# Changing a minibinder against a Gemmataceae periplasmic heavy metal sensor

Target, the periplasmic heavy metal sensor: MFQTFRLARLAVGMSILLAMTAFRPPVVDQLVEDLREWPCLQQQLQTEQRRTEILDHANLRLRQRILHKEHLVALLIEGECSLAQVTEEFWQSMQSDPGYLTVLRHHYPGSNDYEKTLANVLHHVQFQVQQLPPAEQARVWKRLEAERQQLVLGRYAWEH

Starting binder: MRPSREARRRRRLFYFVEEALAEVIQETRAEAEERGDFSEEEFLRAVAEGVAERVRRYLRDEQ

Here is the predicted structure of the unmutated complex.
């Protein structure tokens, strides 16, 4: 009479295995071992397939976001958009992204998250403006510094 | 002046690293909250490893 269900299942399982080894050639033993590993291998393959799909989709999403930001910054450099307009676009995209707010708060200067976003936009400009001749770079930076000062003063005046 | 493809690739890689870091931080934070067994060192290592994997795949796809 079985007193514990676990012990009874183990005893039955061991008896079946012993009977199978007594009546079967070594080829069958190899097959039994392969079958024992199959569920784990299938789960590992499925997990890796899902991870690959997630990572590839994430990379595609990030590429689209990079291209969009690159385009906004190009318009800013060309004078087609103001610094305020591009900073607002970056700011809106960050409001639903707590991971990016973490990066922003640790890596960019500013007295608040908006000023840190402004610094982030100007960092993107720094990379993209390098394609221009030095004299044109200087004109872009002079314009953007003036716009930055007006934007900071405008927000301060509004709050007071 | 003509910008090189190398300069554009470096710029886009930097943008990608920044975006990937943001996503990996959030994912690792969620994992740490679910498991409750992350030290600060383990968190930073997991973030670094996650970003490295995303960068490796990005660079593979650029080639």
């Amino acid at each position: 009479m079985f007193q514990t269900f676990r012990l009874a299942r183990l005893a039955v399982g061991m008896s079946i295995l012993l009977a199978m080894t007594a009546f079967r050639p070594p080829v069958v033993d190899q097959l039994v071992e392969d079958l024992r590993e199959w569920p784990c291998l299938q789960q590992q393959l499925q997990t890796e397939q899902r991870r690959t799909e997630i990572l590839d989709h994430a990379n595609l999403r990030l590429r689209q976001r990079i291209l969009h930001k690159e385009h906004l910054v190009a318009l800013l450099i060309e004078g087609e958009c103001s610094l305020a307009q591009v900073t607002e676009e970056f700011w809106q995209s960050m409001q639903s992204d707590p991971g990016y707010l973490t990066v922003l708060r640790h890596h960019y200067p500013g007295s608040n998250d908006y000023e840190k976003t402004l610094a982030n936009v100007l960092h993107h400009v720094q990379f993209q403006v390098q394609q221009l001749p030095p004299a044109e770079q200087a004109r872009v930076w002079k314009r953007l510094e003036a716009e930055r000062q007006q934007l900071v003063l405008g927000r301060y005046a509004w709050e007071h | 002046m003509r910008p090189s493809r190398e300069a554009r690739r470096r710029r886009r890689l930097f943008y990608f690293v920044e975006e990937a870091l943001a996503e990996v931080i959030q994912e690792t934070r969620a994992e740490a909250e679910e498991r409750g067994d992350f030290s600060e060192e383990e968190f930073l290592r997991a973030v670094a490893e996650g970003v490295a994997e995303r960068v490796r795949r990005y660079l593979r796809d650029e080639q």

None of these binders has been made or assayed, so all structures and effects on binding are predictions.

## The middle of helix 1 and its helix 2 neighbor

Round 1, Tyr15→Leu + Phe16→Leu, ranks far lower than the starting design. The binder's Tyr15 lies against target Ile66, His124 and Phe127, hydrogen bonding to Gln128 and the His124 backbone, while its Phe16 covers target Asn59, Leu62 and Ile66. The leucine version finds no reliable placement, perhaps because it offers less surface and no hydroxyl.

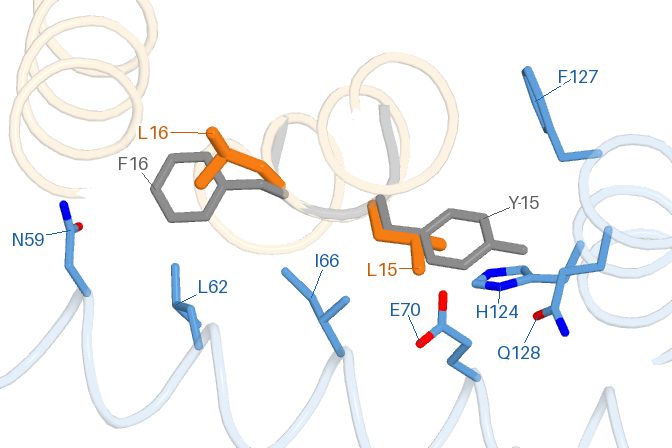
Tyr15→Leu + Phe16→Leu near target Leu62, Ile66, His124 and Phe127, with old side chains gray, new ones orange and target residues blue. Here and below, any dashes link polar atoms that lie close in one sampled model; some don't hold up in repeat predictions, and the text doesn't count them.

In round 2, Glu19→Arg + Arg60→Lys is strongly disfavored by the calculation. The binder's Glu19 forms salt bridges with target Arg65 and Lys69, and its Arg60 with target Asp56. The variant cannot be placed confidently. Lysine preserves a charge, whereas arginine at 19 would face two positive groups, making it the likelier culprit.

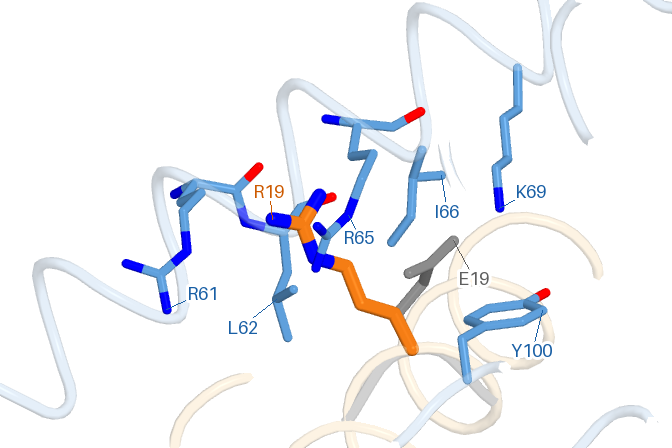
Glu19→Arg near target Arg65, Lys69 and Tyr100.

Round 3 brings Leu21→Ala + Arg57→Tyr, which ranks higher and becomes the working design. On helix 2, tyrosine keeps arginine's packing against target Thr52 and Leu55, and replaces the salt bridge to Asp56 with packing and a hydrogen bond. On helix 1, alanine nearly lets go of target Val103. A ring that both covers surface and donates a hydrogen bond plausibly suits its patch, though neither change is tried alone.

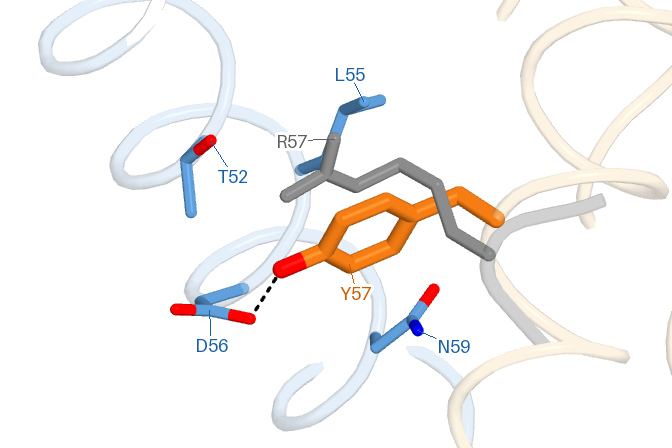
Arg57→Tyr beside target Thr52, Leu55 and Asp56.

With Arg35→Lys + Tyr57→Pro, round 4 ranks much lower. Binder position 35 has no lasting target contact either way. Proline gives up the tyrosine's interactions, only grazing target Asp56 and Asn59, and the binder shifts. Lacking a backbone NH, it may also disturb helix 2.

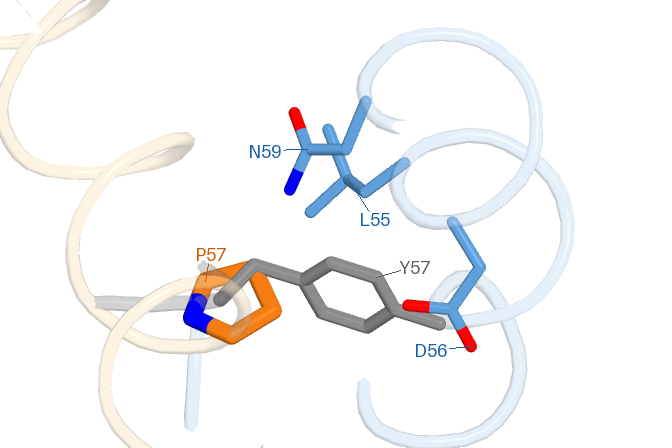
Tyr57→Pro near target Leu55, Asp56 and Asn59.

The calculation heavily disfavors round 5, Phe16→Lys + Glu19→Tyr. Both original binder residues rest on target Leu62, and the variant has no dependable binding mode. It would bring a charge to the greasy surface of target Leu62 and Ile66 while removing the acid that pairs with Arg65 and Lys69. Either could be costly.

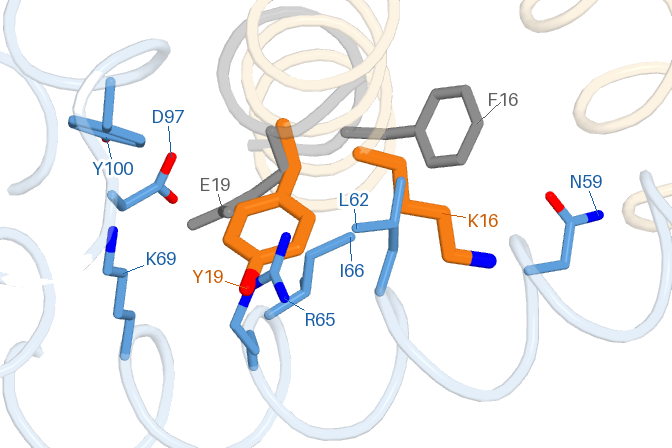
Phe16→Lys + Glu19→Tyr near target Leu62, Arg65, Ile66 and Lys69.

Round 6, Tyr15→Trp + Glu18→Leu, is favored by the calculation and joins the working design. The binder repositions, with tryptophan spanning target Ile66, His123, His124 and Phe127 but lacking tyrosine's hydrogen bond to Gln128. Leucine trades glutamate's hydrogen bonds to target Tyr100, Tyr108, Asn120 and His124 for contact with target Ile16 and Val103. Together they suggest that nonpolar coverage is worth more here than those polar bonds, perhaps because burying a carboxylate means stripping away its water.

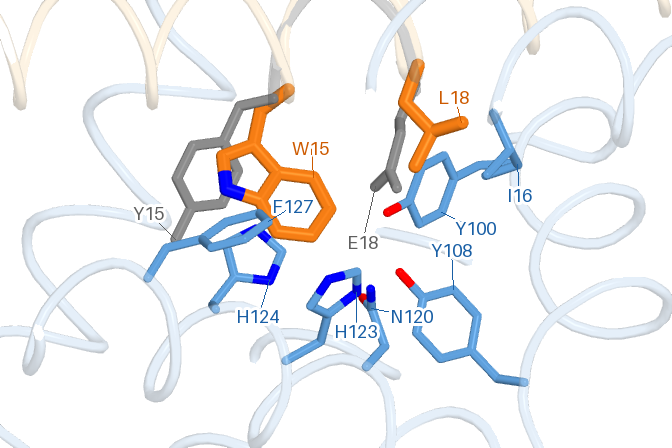
Tyr15→Trp + Glu18→Leu among target Ile16, Tyr100, His123, His124 and Phe127.

## The early turns of helix 1 and the periphery

Arg10→Ile + Arg56→Ser, in round 7, ranks about level and is not kept. The binder's Arg10 touches target Pro25, and its Arg56 touches target Leu35 and Arg36. Neither replacement holds a contact and the binder moves, so these outlying interactions seem dispensable.

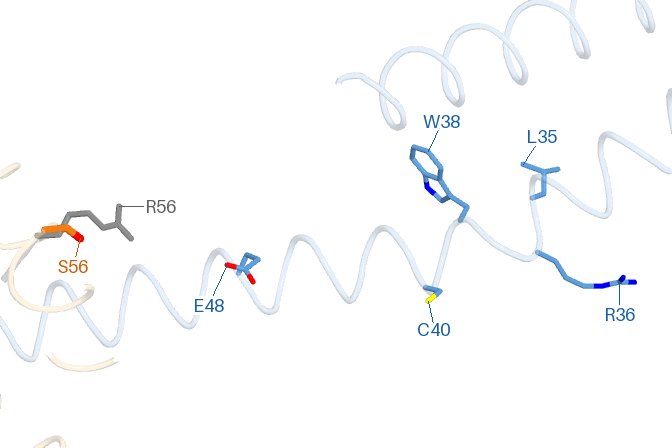
Arg56→Ser near target Leu35 and Arg36.

Round 8, Arg11→Gln + Arg12→Met, ranks higher, and both changes are carried forward. Each arginine gives up a salt bridge to target Glu70, but the binder resettles and its Arg8 takes over that pairing. Glutamine stays against target Phe127 and hydrogen bonds to its backbone, while methionine lies on target Ile66. Neutral side chains may fit this partly hydrophobic edge better, with the salt bridge supplied from a turn away.

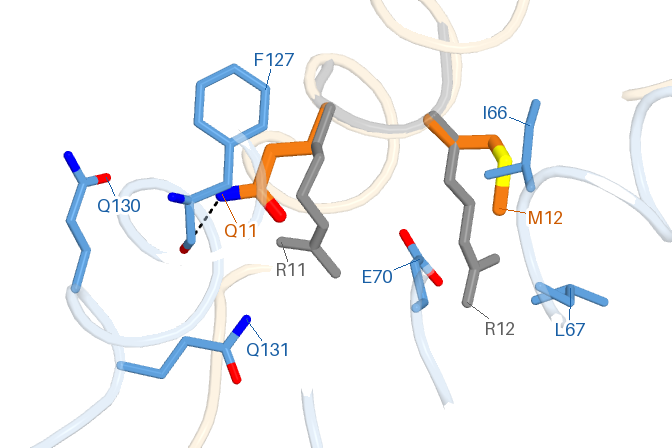
Arg11→Gln + Arg12→Met near target Ile66, Glu70 and Phe127.

Round 9 makes little difference with Val17→Thr + Asp37→Gly, and the working design stands. Neither binder position, one in helix 1 and one in a loop, engages the target steadily before or after.

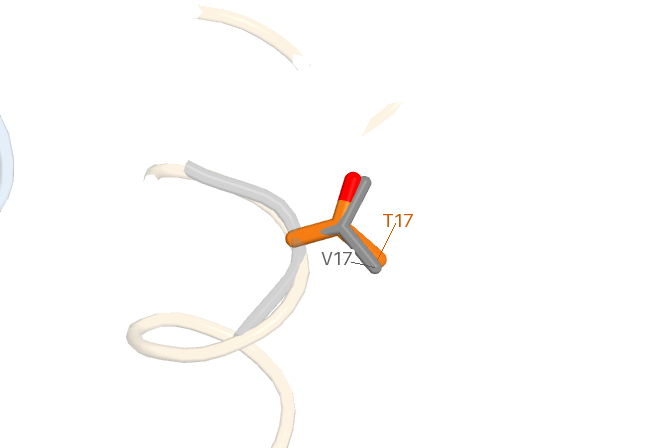
Val17→Thr, with no target residue close enough to draw.

In round 10, Met1→Phe + Gln26→Asp is neither favored nor disfavored and is left behind. Either residue at the binder's N terminus merely brushes target Gln131. Aspartate retains glutamine's hydrogen bond to the target's Gly99 backbone, but loses the packing on Pro98 and Gly99 and sits near the like-charged Asp97. The retained bond may be enough at this edge.

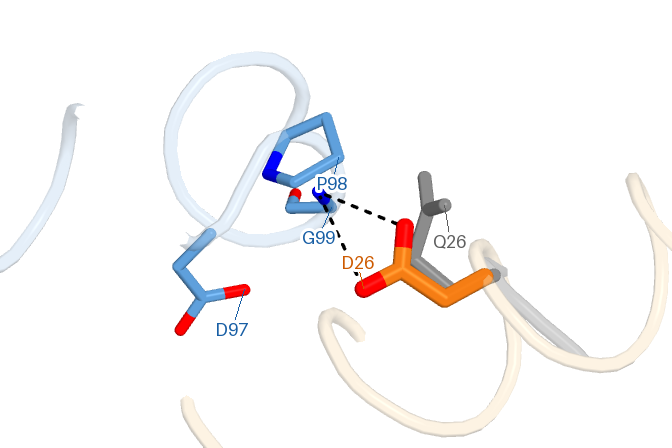
Gln26→Asp beside target Asp97, Pro98 and Gly99.

## The central face and its flanks

Round 11, Glu19→Asp + Arg54→Phe, ranks far lower. The binder's Glu19 now lies across target Leu62, Arg65, Ile66 and Tyr100 and pairs with Lys69, while its Arg54 sits near the similarly positive target Arg51 and Arg61. Although the changes preserve the acid and remove that apparent repulsion, no convincing complex emerges. Aspartate's shorter reach is one possible cause.

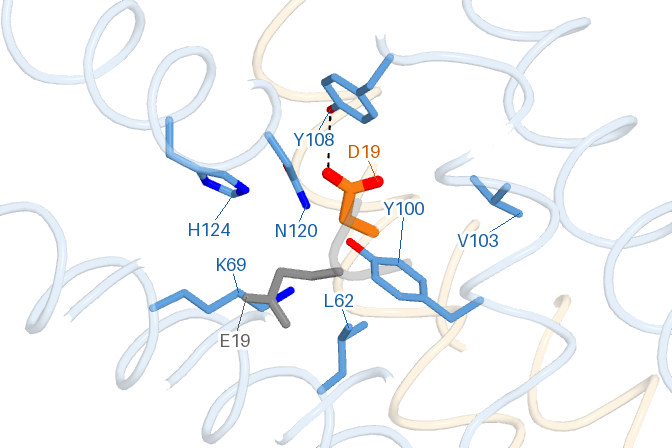
Glu19→Asp near target Leu62, Lys69 and Tyr100.

For round 12, Phe14→Tyr + Arg54→Tyr ranks much the same and is not adopted. Tyr14 keeps the binder's contact with target His123 and Phe127, and hydrogen bonds to His107 instead of packing on it. Tyr54 exchanges the like-charge neighbors for target Leu55, Ala58 and Leu62. The contacts do not explain the lack of gain, but position 54 can evidently take a ring.

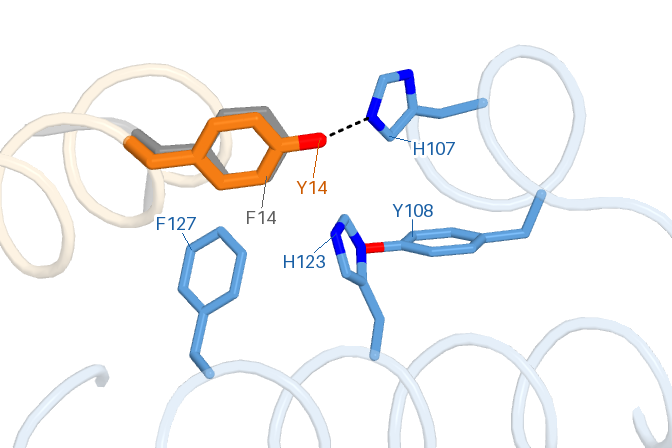
Phe14→Tyr beside target His107, His123 and Phe127.

Pro3→Asn + Ala22→Lys is strongly disfavored in round 13. Asparagine loses the binder loop's contact with target Gln131. Ala22, in helix 1, fits against target Gly99 and Tyr100, whereas lysine also reaches Val103 and brings its charge near Lys69. The binder shifts and its Glu19 leaves target Tyr100 and its packing on Arg65, suggesting crowding as well as repulsion.

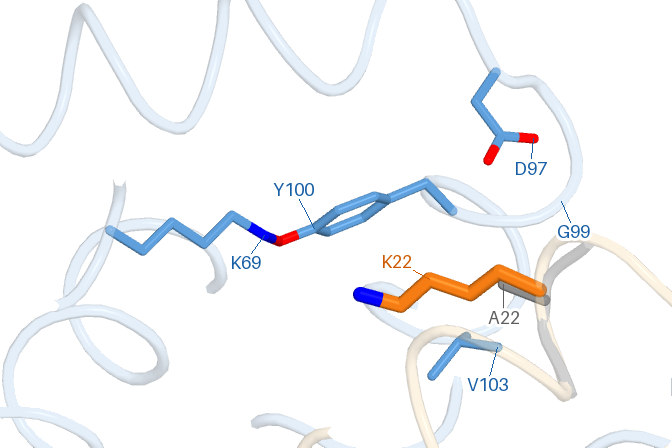
Ala22→Lys near target Lys69, Gly99, Tyr100 and Val103.

Round 14, Ala22→Phe + Glu53→Asp, also ranks much lower. On helix 2, aspartate keeps the salt bridge to target Arg51 but no longer touches Leu55. The phenylalanine meets target Tyr100 and Val103 but leaves Gly99. The binder's Glu19 stops packing on target Arg65 and its Gln26 on target Pro98, as if the ring were propping helix 1 away.

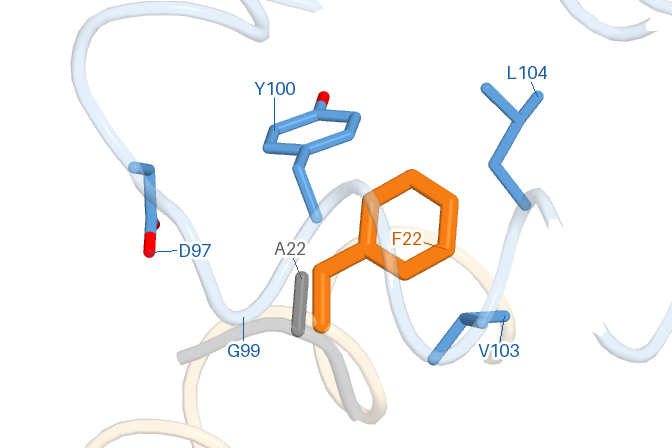
Ala22→Phe near target Gly99, Tyr100 and Val103.

The calculation weighs heavily against round 15, Glu19→Asp + Tyr57→Val. In a shifted complex, aspartate pairs with target Arg65 instead of Lys69 and keeps Leu62 and Ile66, but loses Tyr100. Valine scarcely reaches target Asp56 and Asn59, forfeiting the tyrosine's packing and hydrogen bond. Both replacements look too short, though the blame cannot be divided.

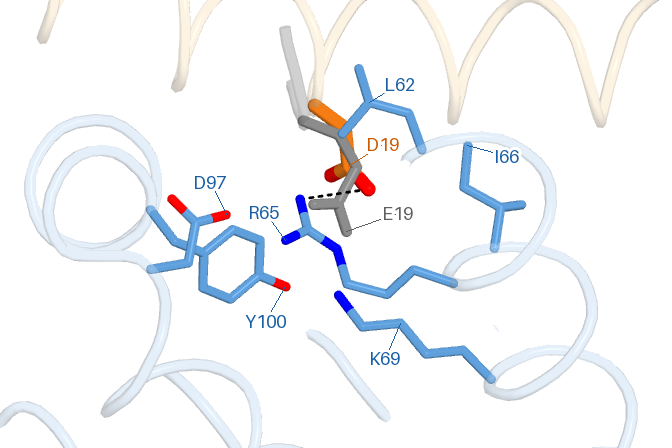
Glu19→Asp among target Leu62, Arg65, Lys69 and Tyr100.

Round 16 pairs Phe14→Leu + Ala22→Val and ranks far lower. Leucine holds target Phe127 but loses His107 and His123. Valine adds target Val103 to alanine's contacts, while the binder's Leu18 loses that same residue and its Glu19 again stops packing on target Arg65. Even modest extra bulk at 22 appears to unsettle its neighbors.

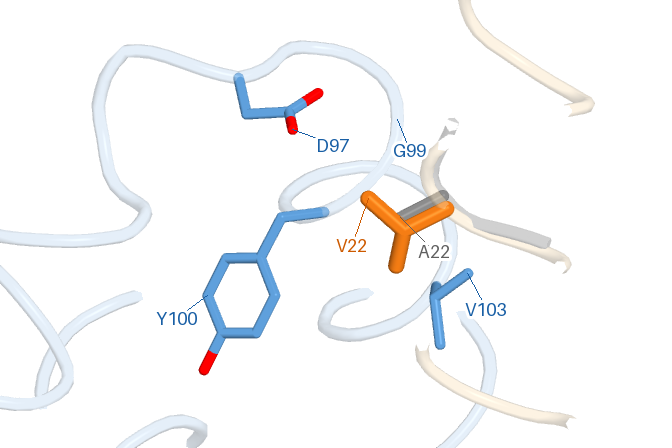
Ala22→Val near target Gly99, Tyr100 and Val103.

In round 17, Ala20→Arg + Arg54→Phe is sharply disfavored. The binder's Ala20 only skims target Leu62, and the variant has no trustworthy placement. A long positive side chain may fit poorly near target Arg61 and Arg65. Phe54 has now appeared in two such outcomes and cannot be cleared, although the similar tyrosine is tolerated.

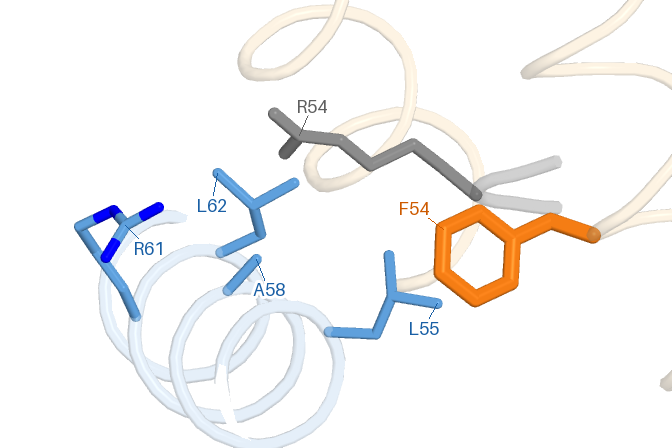
Arg54→Phe near target Leu55, Ala58, Arg61 and Leu62.

## Helix 2 and the histidine edge

Val55→Leu + Leu59→Phe ranks much lower in round 18. Neither helix 2 position keeps a target contact before or after, yet the binder shifts. Direct contacts do not account for this, and the larger side chains may instead upset the packing between the binder's helices.

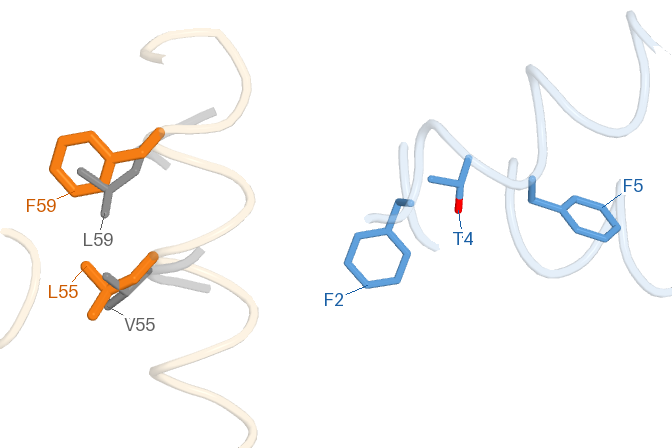
Val55→Leu + Leu59→Phe, with target Phe2, Thr4 and Phe5.

Round 19, Phe14→His + Glu62→Trp, leaves the ranking about unchanged and is not kept. Tryptophan drops the salt bridge to target Arg63, while the binder's Arg60 gains one with target Asp56. Histidine retains only target Phe127, as leucine does at 14. Losing target His107 and His123 thus seems affordable, which points further toward Val22 as the problem in round 16.

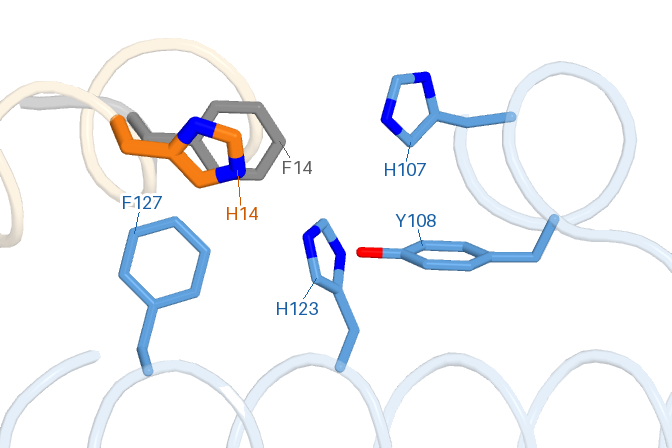
Phe14→His near target His107, His123 and Phe127.

## What this target wants

The best design is that of round 8, which ranks far higher than the start and has a confidently predicted interface. It carries Arg11→Gln + Arg12→Met + Tyr15→Trp + Glu18→Leu + Leu21→Ala + Arg57→Tyr.

Final binder: MRPSREARRRQMLFWFVLEAAAEVIQETRAEAEERGDFSEEEFLRAVAEGVAERVRYYLRDEQ

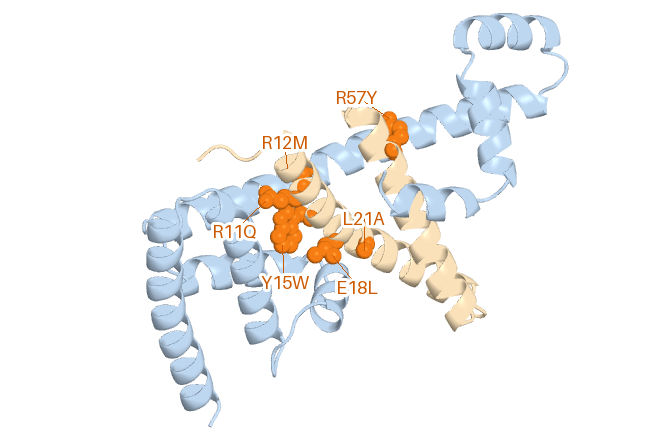
The final complex, with the target pale blue, the binder pale orange and side chains that differ from the start shown as orange spheres.

The predictions favor a largely hydrophobic face on helix 1, although paired changes make each assignment an inference. They prefer a large aromatic at binder position 15 against target Ile66, His123, His124 and Phe127, phenylalanine at 16 on target Leu62, and leucine at 18 on target Val103. Neutral glutamine and methionine suit binder positions 11 and 12, with Arg8 left to pair with target Glu70.

Binder position 19 appears to need glutamate, for both its charge and its reach, beside the target's Arg65 and Lys69. Position 22 is best kept as alanine against target Gly99 and Tyr100. On helix 2, tyrosine is favored at 57, covering target Thr52 and Leu55 and hydrogen bonding to Asp56. There is more latitude at binder positions 10, 26, 56 and 62, and 14 accepts other rings.

The calculations argue against shortening or reversing the acid at binder position 19, enlarging 22, putting positive charge at 16 or 20, placing proline or valine at 57, and adding bulk at 55 and 59 together. Phenylalanine at 54 remains suspect.